# A nanobody against a dinitrogenase iron-molybdenum cofactor biosynthesis protein

Our target is the Malaciobacter dinitrogenase iron-molybdenum cofactor biosynthesis protein.

Target sequence: MKIVFTAINKSEDSLIDSRFGRASVLVVYDEDTKTKEFISNDESEGMSQGAGLQTAQKVLKINPDMIIIANAIGYKTLDVIKQTDIKVYIGAIDMTIDEAYKAFKNNKLKLQN

Starting nanobody, numbered sequentially: QVQLVESVGGLVQPGDSLRLSCAASGPRVRFLVMAWFRQVPGKEREFVSHIDEDGNAKYADSVEGRFTISRDSAKRTVYLQMNTLAPEDTAAYYCAAALSDDDDQSEPQAYNSWGQGTLVTVSS

Predicted structure:
């Protein structure tokens, strides 16, 4: 399974970023290989508007099975993701990437879509 | 569920100042944006101001320079300082809070939680 997280930096112990569109880093985790790729999101982070849609387009290109984040995605941005099979799990507030993954496995997160 | 509760508004004279507050109660949820809207009876709800977690504020043209929005994340509270009030500022003022900053935050649809509203009357 391929999972995208939002993170505040590129460290393995980063916290989940509370923002989706303006998240500092996108983390792509491959569950089969157990490898993480850290992708800078600086371009979207600095936008005055449209950050949600631009980050959503990056996520669509990655084509993960799911996104795990802290806060909800905005309604216009969510409409784009709804056109796919990508699941959005929310509630990873004040968690590291590993804690958010464990919270998902323990059914502690909520599906937005 | 999270509830937003506005302070009591008031009846004031033109040129007066008034400060509104709005506090969140209930489950601990992180709001990325807090905002004020207002509504005159018979009209659509109008954007007044919003503020993000970093203190970046935006204002409707009609209030810029007279109103100041601020927030205290520790108290889960947003404030609206209203200076140089005029009769056209008479409205019900609504506090709003959003879980996301992805969308246009001047639109009511961007907000997940709403207060009941508080009446501000500026005498003519």
């Amino acid at each position: 399974m391929k999972i995208v997280f939002t993170a505040i930096n590129k460290s393995e112990d980063s916290l989940i970023d509370s923002r989706f569109g303006r998240a500092s880093v996108l983390v792509v985790y491959d569950e089969d290989t157990k490898t993480k790729e850290f992708i800078s999101n600086d371009e979207s982070e600095g936008m005055s508007q449209g950050a949600g849609l631009q980050t959503a387009q990056k996520v669509l290109k990655i084509n993960p099975d799911m996104i795990i984040i802290a806060n909800a995605i905005g309604y216009k941005t969510l409409d784009v993701i709804k056109q796919t099979d990508i699941k959005v799990y929310i509630g990873a507030i004040d968690m590291t990437i590993d804690e958010a993954y464990k919270a998902f496995k323990n059914n502690k997160l909520k599906l937005q879509n | 569920q999270v509830q937003l509760v506005e302070s009591v508004g008031g009846l004031v004279q033109p040129g007066d100042s008034l400060r509104l507050s709005c506090a969140a109660s209930g489950p601990r949820v992180r709001f990325l944006v807090m905002a004020w809207f207002r509504q005159v009876p018979g009209k659509e709800r109008e954007f007044v101001s919003h503020i993000d977690e970093d203190g970046n504020a935006k204002y409707a043209d009609s209030v810029e320079g007279r109103f100041t929005i601020s927030r205290d994340s520790a108290k889960r509270t947003v404030y609206l300082q209203m200076n140089t009030l005029a009769p056209e500022d008479t409205a019900a003022y609504y506090c709003a809070a959003a879980l996301s900053d992805d969308d246009d935050q001047s639109e009511p649809q961007a907000y997940n939680s709403w207060g009941q509203g508080t009446l501000v009357t500026v005498s003519s």

The structures and binding effects we discuss are computed predictions, not experimental findings.

## CDR3 and the neighbouring loops

We begin with E to D at position 53, D to N at 101 and D to G at 103. We get a predicted regression from the starting design, which remains our reference until a variant beats it. The binder's D101 pairs with target R22, and its D103 hydrogen-bonds to the target backbone at Y75 and K76. Both charges go, and the variant has no reliable pose.

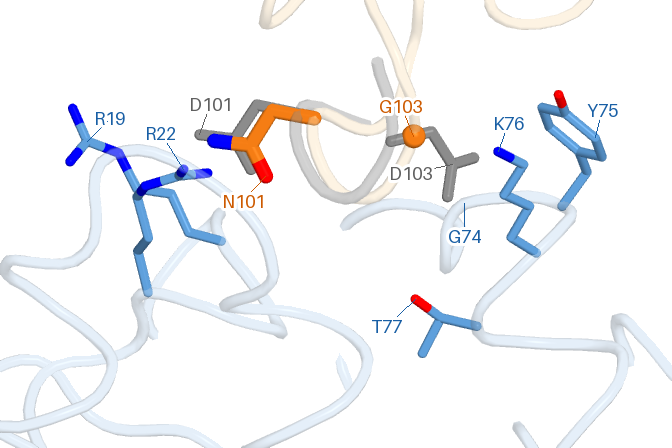
D to G at 103 and D to N at 101, overlaid on the reference pose near target R22, Y75 and K76, with old side chains gray, new ones orange and target residues blue. These views use one predicted model apiece and draw its polar contacts as dashes; the description keeps to bonds found in a majority of the models.

Next come L to A at position 32, S to A at 100 and Q to E at 109. One would expect this variant to bind more weakly than the reference. Its placement is uncertain, but the alanines plausibly give up packing against target S18 and R19 and a hydrogen bond to target G74.

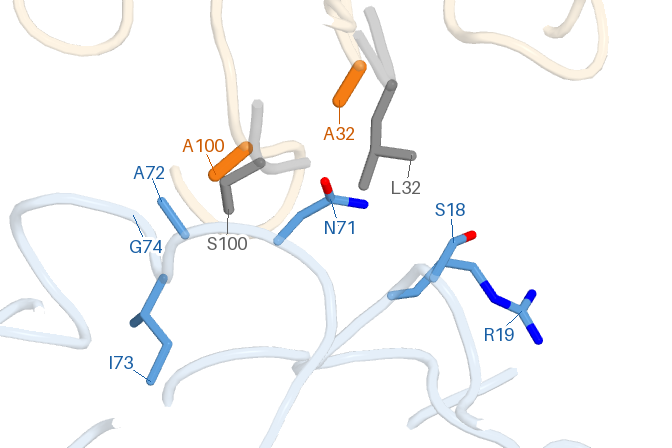
S to A at 100 and L to A at 32, beside target S18, R19 and G74.

Now take L to P at position 32, L to V at 99 and Q to N at 109. The prediction is that it binds less strongly. The original residues touch target S18 and R19, N71, and Y75, respectively. With no dependable pose, we can only suspect that smaller side chains fit less well.

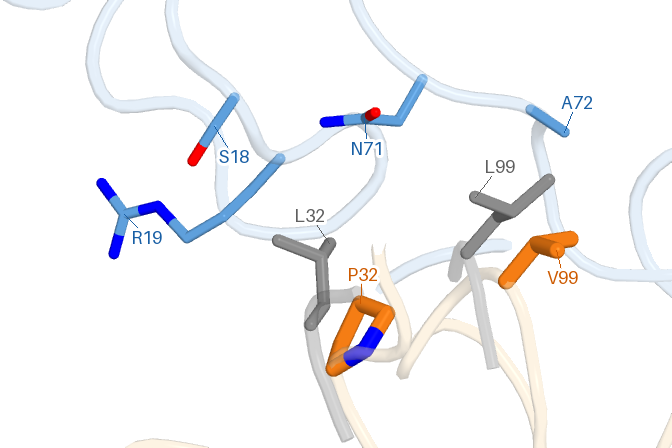
L to V at 99 and L to P at 32, near target S18, R19 and N71.

With S to V at position 100, D to T at 102 and D to Y at 103, predicted affinity drops sharply. All three original side chains hydrogen-bond to target backbone, at G21, G74, Y75 or K76. Their replacements may be unable to do so, and no clear pose emerges.

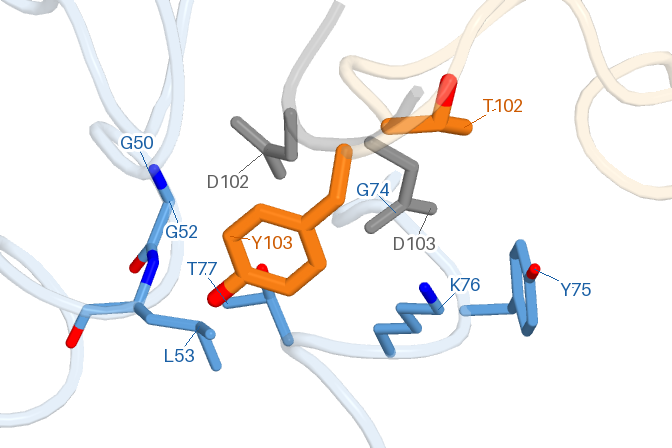
D to T at 102 and D to Y at 103, overlaid on the reference pose near target G74, Y75 and K76.

Here is D to L at position 103 alone, a large predicted step back. Target Y75 and K76 lie at the start of a helix, where exposed backbone NH groups typically welcome a carboxylate. Leucine cannot accept their hydrogen bonds, which may explain why the pose becomes uncertain.

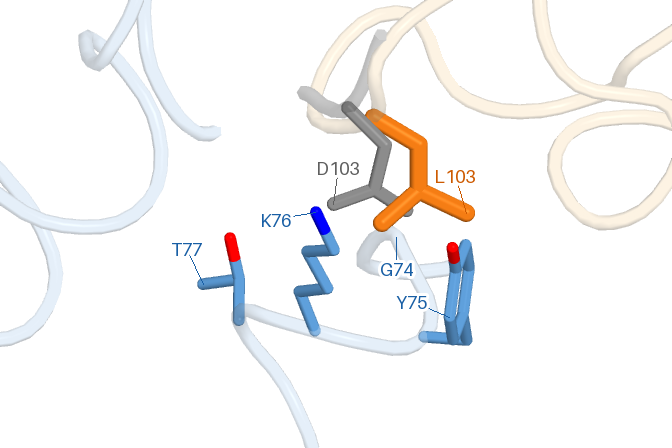
D to L at 103, overlaid on the reference pose beside target G74, Y75 and K76.

Consider D to F at position 54, D to M at 101 and D to E at 103. We would expect looser binding. Binder position 54 has no lasting contact, methionine cannot form a salt bridge with target R22, and glutamate may overreach the helix start. No firm pose lets us check.

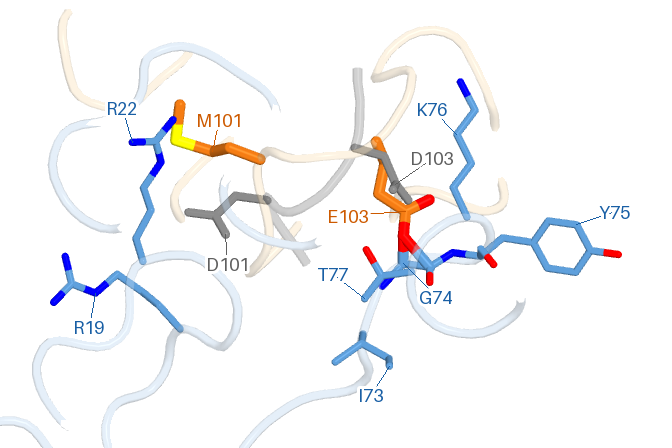
D to E at 103 and D to M at 101, near target R22, Y75 and K76.

## The flanks of the interface

Now we have L to F at position 32, N to D at 56 and Q to R at 109. This variant is predicted to bind more strongly, and becomes the reference. The binder's F32 keeps target S18 and R19 and also reaches N71. R109 still lies against target Y75 and adds a salt bridge to D79, while D56 makes no stable contact.

Elsewhere, binder V29 and A110 gain packing on target I93 and Y75, respectively, and binder R30 lets go of S18. The larger ring and new charge pair are both plausible contributors.

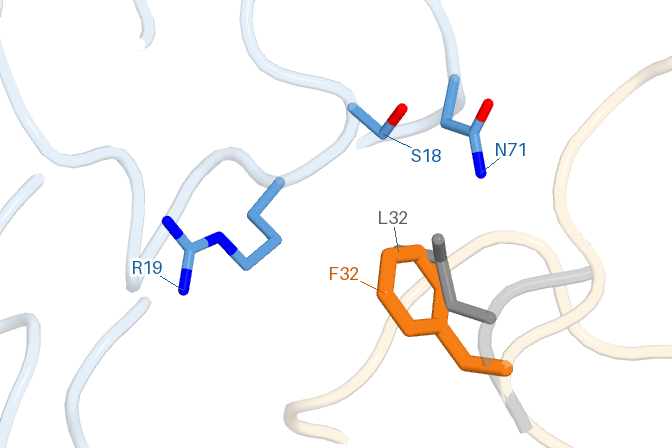
L to F at 32, beside target S18, R19 and N71.

## Backbone contacts in CDR3

For D to H at position 102 alone, predicted affinity falls steeply. In this reference, the binder's D102 hydrogen-bonds to the backbone of target G52. A bulkier ring without the negative charge probably suits that spot poorly, and no convincing pose remains.

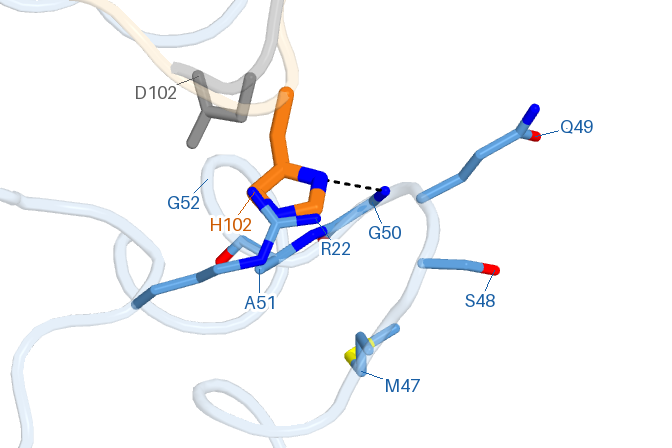
D to H at 102, near target R22, G50, A51 and G52.

Next are R to K at position 28, L to V at 99 and D to N at 102, together a major predicted regression. Binder R28 only grazes target I93, whereas L99 rests against N71 and A72. Losing that fit or the charge at 102 could matter, but the pose is unresolved.

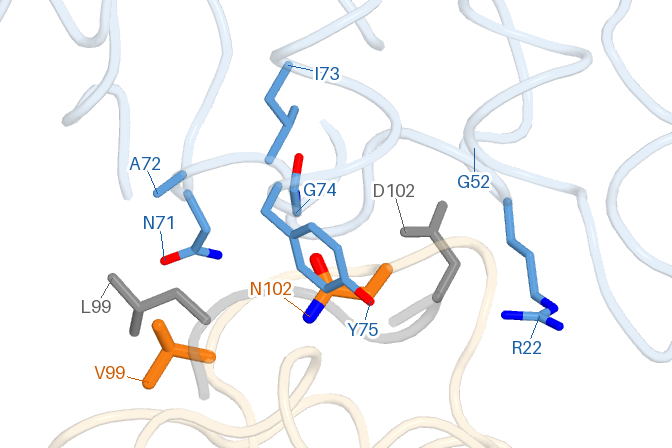
D to N at 102 and L to V at 99, near target G52, N71 and A72.

Take F to Y at position 32, D to N at 103 and R to L at 109. One would expect far weaker binding than the reference. No pose is trustworthy, though leucine cannot pair with target D79, and neutral asparagine may hold the backbone of target Y75 less well.

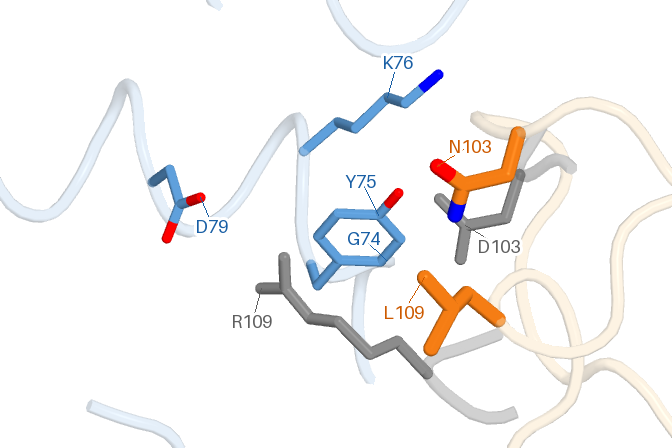
D to N at 103 and R to L at 109, near target Y75 and D79.

Then comes D to R at position 103, which is modelled to bind much less strongly and finds no settled pose. A long, positive hydrogen-bond donor replaces the short acceptor at target Y75, presumably a poor match for a helix start.

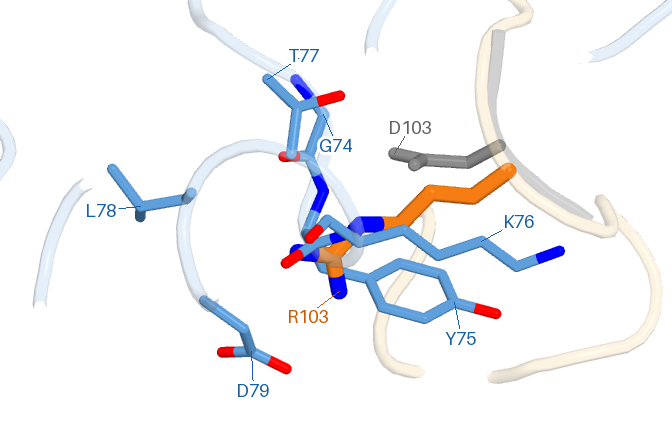
D to R at 103, overlaid on the reference pose near target Y75, K76 and D79.

## CDR1 and the surface around target N71

With V to Y at position 29, predicted affinity rises sharply, and this becomes our reference. Valine touches only target I93, while tyrosine spreads across N71, G91 and I93. Binder R30 also regains its packing and hydrogen bond with target S18. This single mutation earns the credit, probably because its ring covers surface that valine cannot reach.

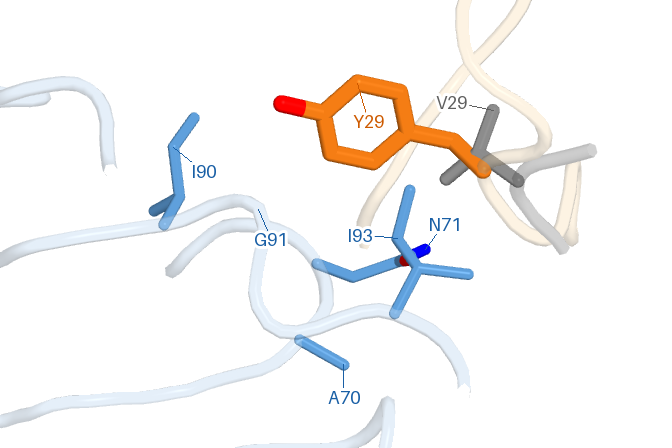
V to Y at 29, beside target N71, G91 and I93.

Now try F to R at position 32, L to Y at 99 and R to F at 109. We see a large predicted setback, with no reliable pose. Arginine at 32 would bring positive charge near target R19, tyrosine might crowd N71 and A72, and phenylalanine forfeits the salt bridge to D79.

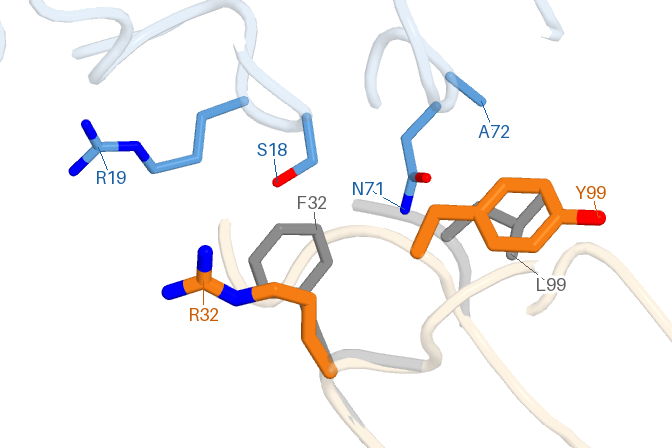
L to Y at 99 and F to R at 32, overlaid on the reference pose near target R19, N71 and A72.

## The contacts around target Y75 and R22

Consider D to E at position 103, A to V at 110 and N to R at 112. We would expect much weaker binding. Binder D103 and A110 both sit against target Y75, while N112 just brushes target A72 and Q112. Larger side chains may not fit, though the uncertain pose leaves this open.

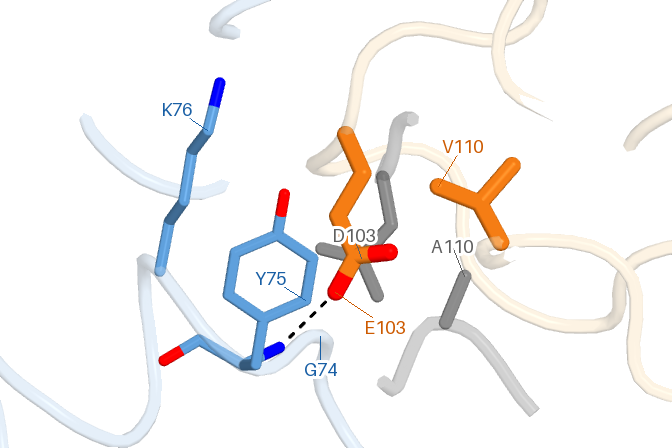
D to E at 103 and A to V at 110, near target G74, Y75 and K76.

Next we have R to S at position 30, D to E at 102 and R to K at 109. This is predicted to bind far less strongly, and here we have a pose to inspect. Binder S30 keeps the backbone hydrogen bond to target N71 but loses S18. E102 trades the reference's salt bridge with target R22 and hydrogen bond to G52 for backbone bonds at G21 and G74. K109 keeps Y75 but misses D79, and binder L99 loses N71. Preserving charge does not necessarily preserve geometry.

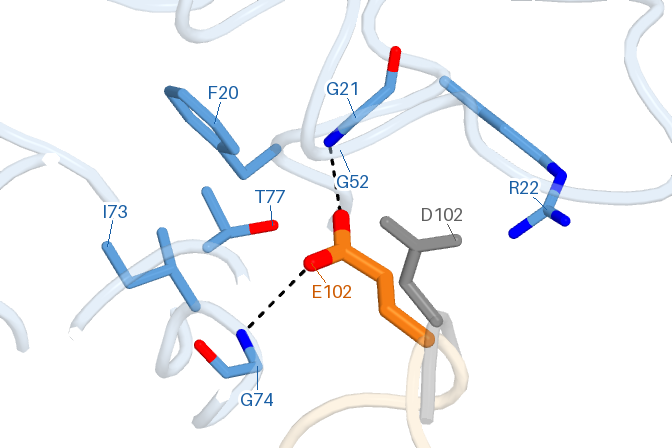
D to E at 102, near target G21, R22, G52 and G74.

For R to Y at position 28, D to W at 101 and D to W at 104, computed affinity goes far down. Binder residues 28 and 104 make only glancing contacts, so losing the salt bridge from D101 to target R22 is a natural suspect. Added bulk could also contribute, and no pose is dependable.

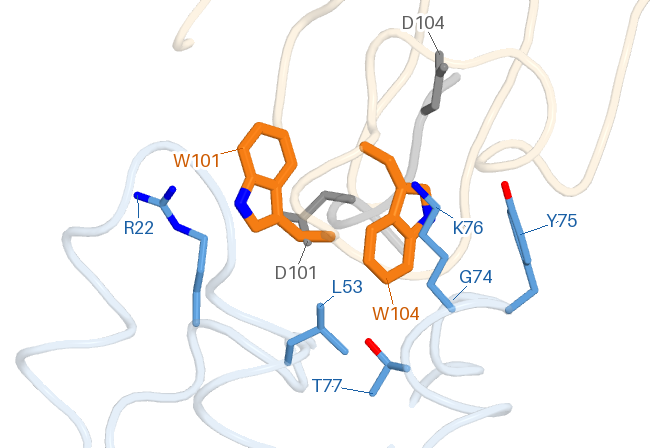
D to W at 101 and at 104, near target R22, Y75 and K76.

## In and around the binding loops

Here are F to L at position 31, D to N at 52 and Q to Y at 105. This is a predicted improvement, and we carry all three into the reference. None touches the target steadily, before or after. Yet binder D101 gains packing on target R19 and backbone hydrogen bonds at F20 and G21, while L99 loses packing on A72 and S100 loses its bond to G74. The loops may shift, but the contacts do not tell us why.

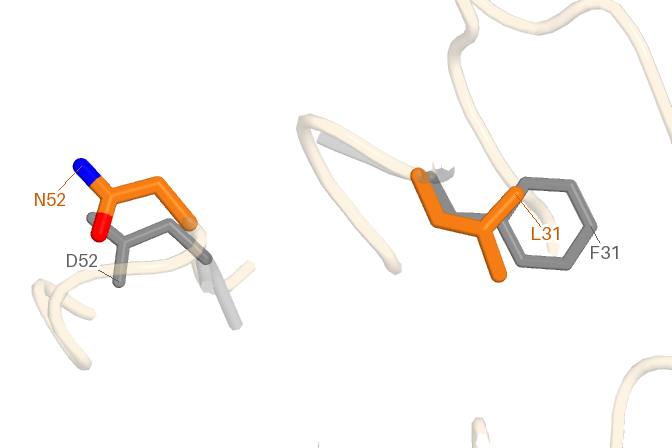
F to L at 31 and D to N at 52, with no target residue close enough to draw.

Now take Y to N at position 29, L to T at 99 and D to Y at 101. One would expect a far looser complex. The pose is unclear, but these mutations remove the ring lying on target G91 and I93, the leucine against N71, and the carboxylate holding F20, G21 and R22.

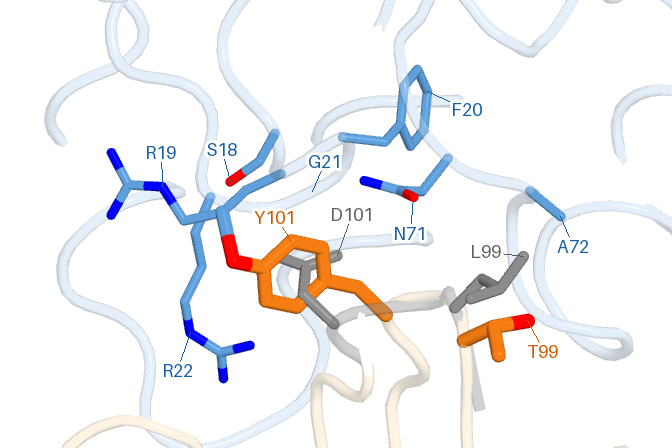
D to Y at 101 and L to T at 99, near target F20, G21, R22 and N71.

Then we have Y to V at position 29, F to L at 32 and R to Q at 109, all starting residues. The variant is predicted to bind much less strongly. Binder V29 touches only target I93, L32 only R19, and Q109 keeps Y75 without bridging to D79. Binder D102 also loses R22, and new backbone bonds at target G74 and K76 apparently do not compensate.

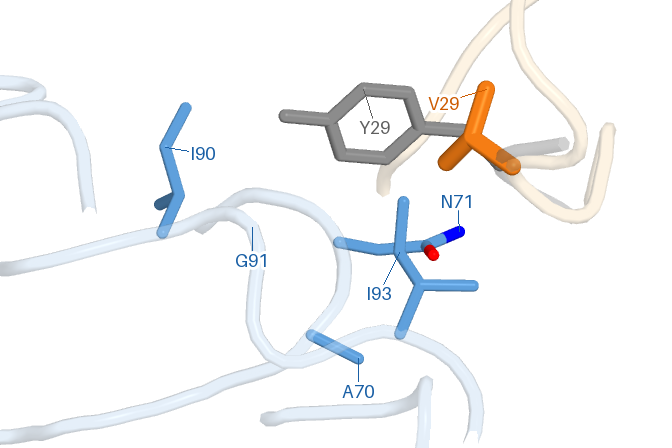
Y to V at 29, near target N71, G91 and I93.

## What this target wants

Our best design, predicted to bind far better than the start and with a confident pose, carries Y29, L31, F32, N52, D56, Y105 and R109.

Final sequence: QVQLVESVGGLVQPGDSLRLSCAASGPRYRLFVMAWFRQVPGKEREFVSHINEDGDAKYADSVEGRFTISRDSAKRTVYLQMNTLAPEDTAAYYCAAALSDDDDYSEPRAYNSWGQGTLVTVSS

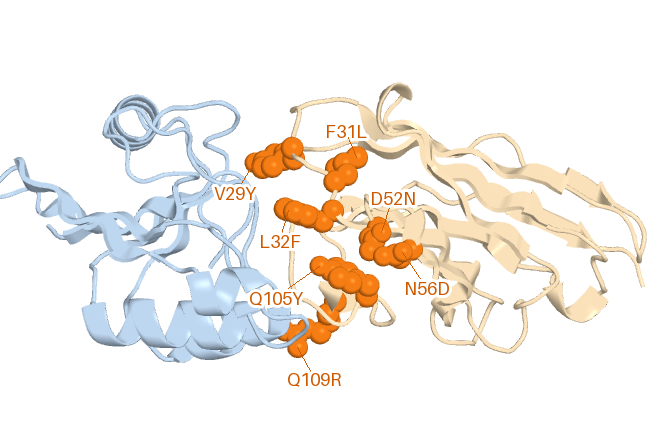
The final complex, with the target pale blue, the binder pale orange and side chains that differ from the start as orange spheres.

The predictions favor a short, acidic core in CDR3. Binder D101 and D102 pair with target R22 and hydrogen-bond to backbone at F20 to R22 and at A51 and G52, respectively, while D103 meets the helix start at Y75.

Around that core, they favor aromatic rings in CDR1: Y29 over target N71, G91 and I93, and F32 against S18, R19 and N71. Binder R30 holds target S18, and L99 holds N71. Binder E107, R109 and A110 pack against target Y75, with the arginine also reaching D79.

The predictions argue against shrinking those rings, losing that arginine, or replacing the core aspartates. The evidence is cleanest for histidine at 102 and for leucine or arginine at 103. Even glutamate and asparagine fare poorly in the core, although we see them only alongside other mutations.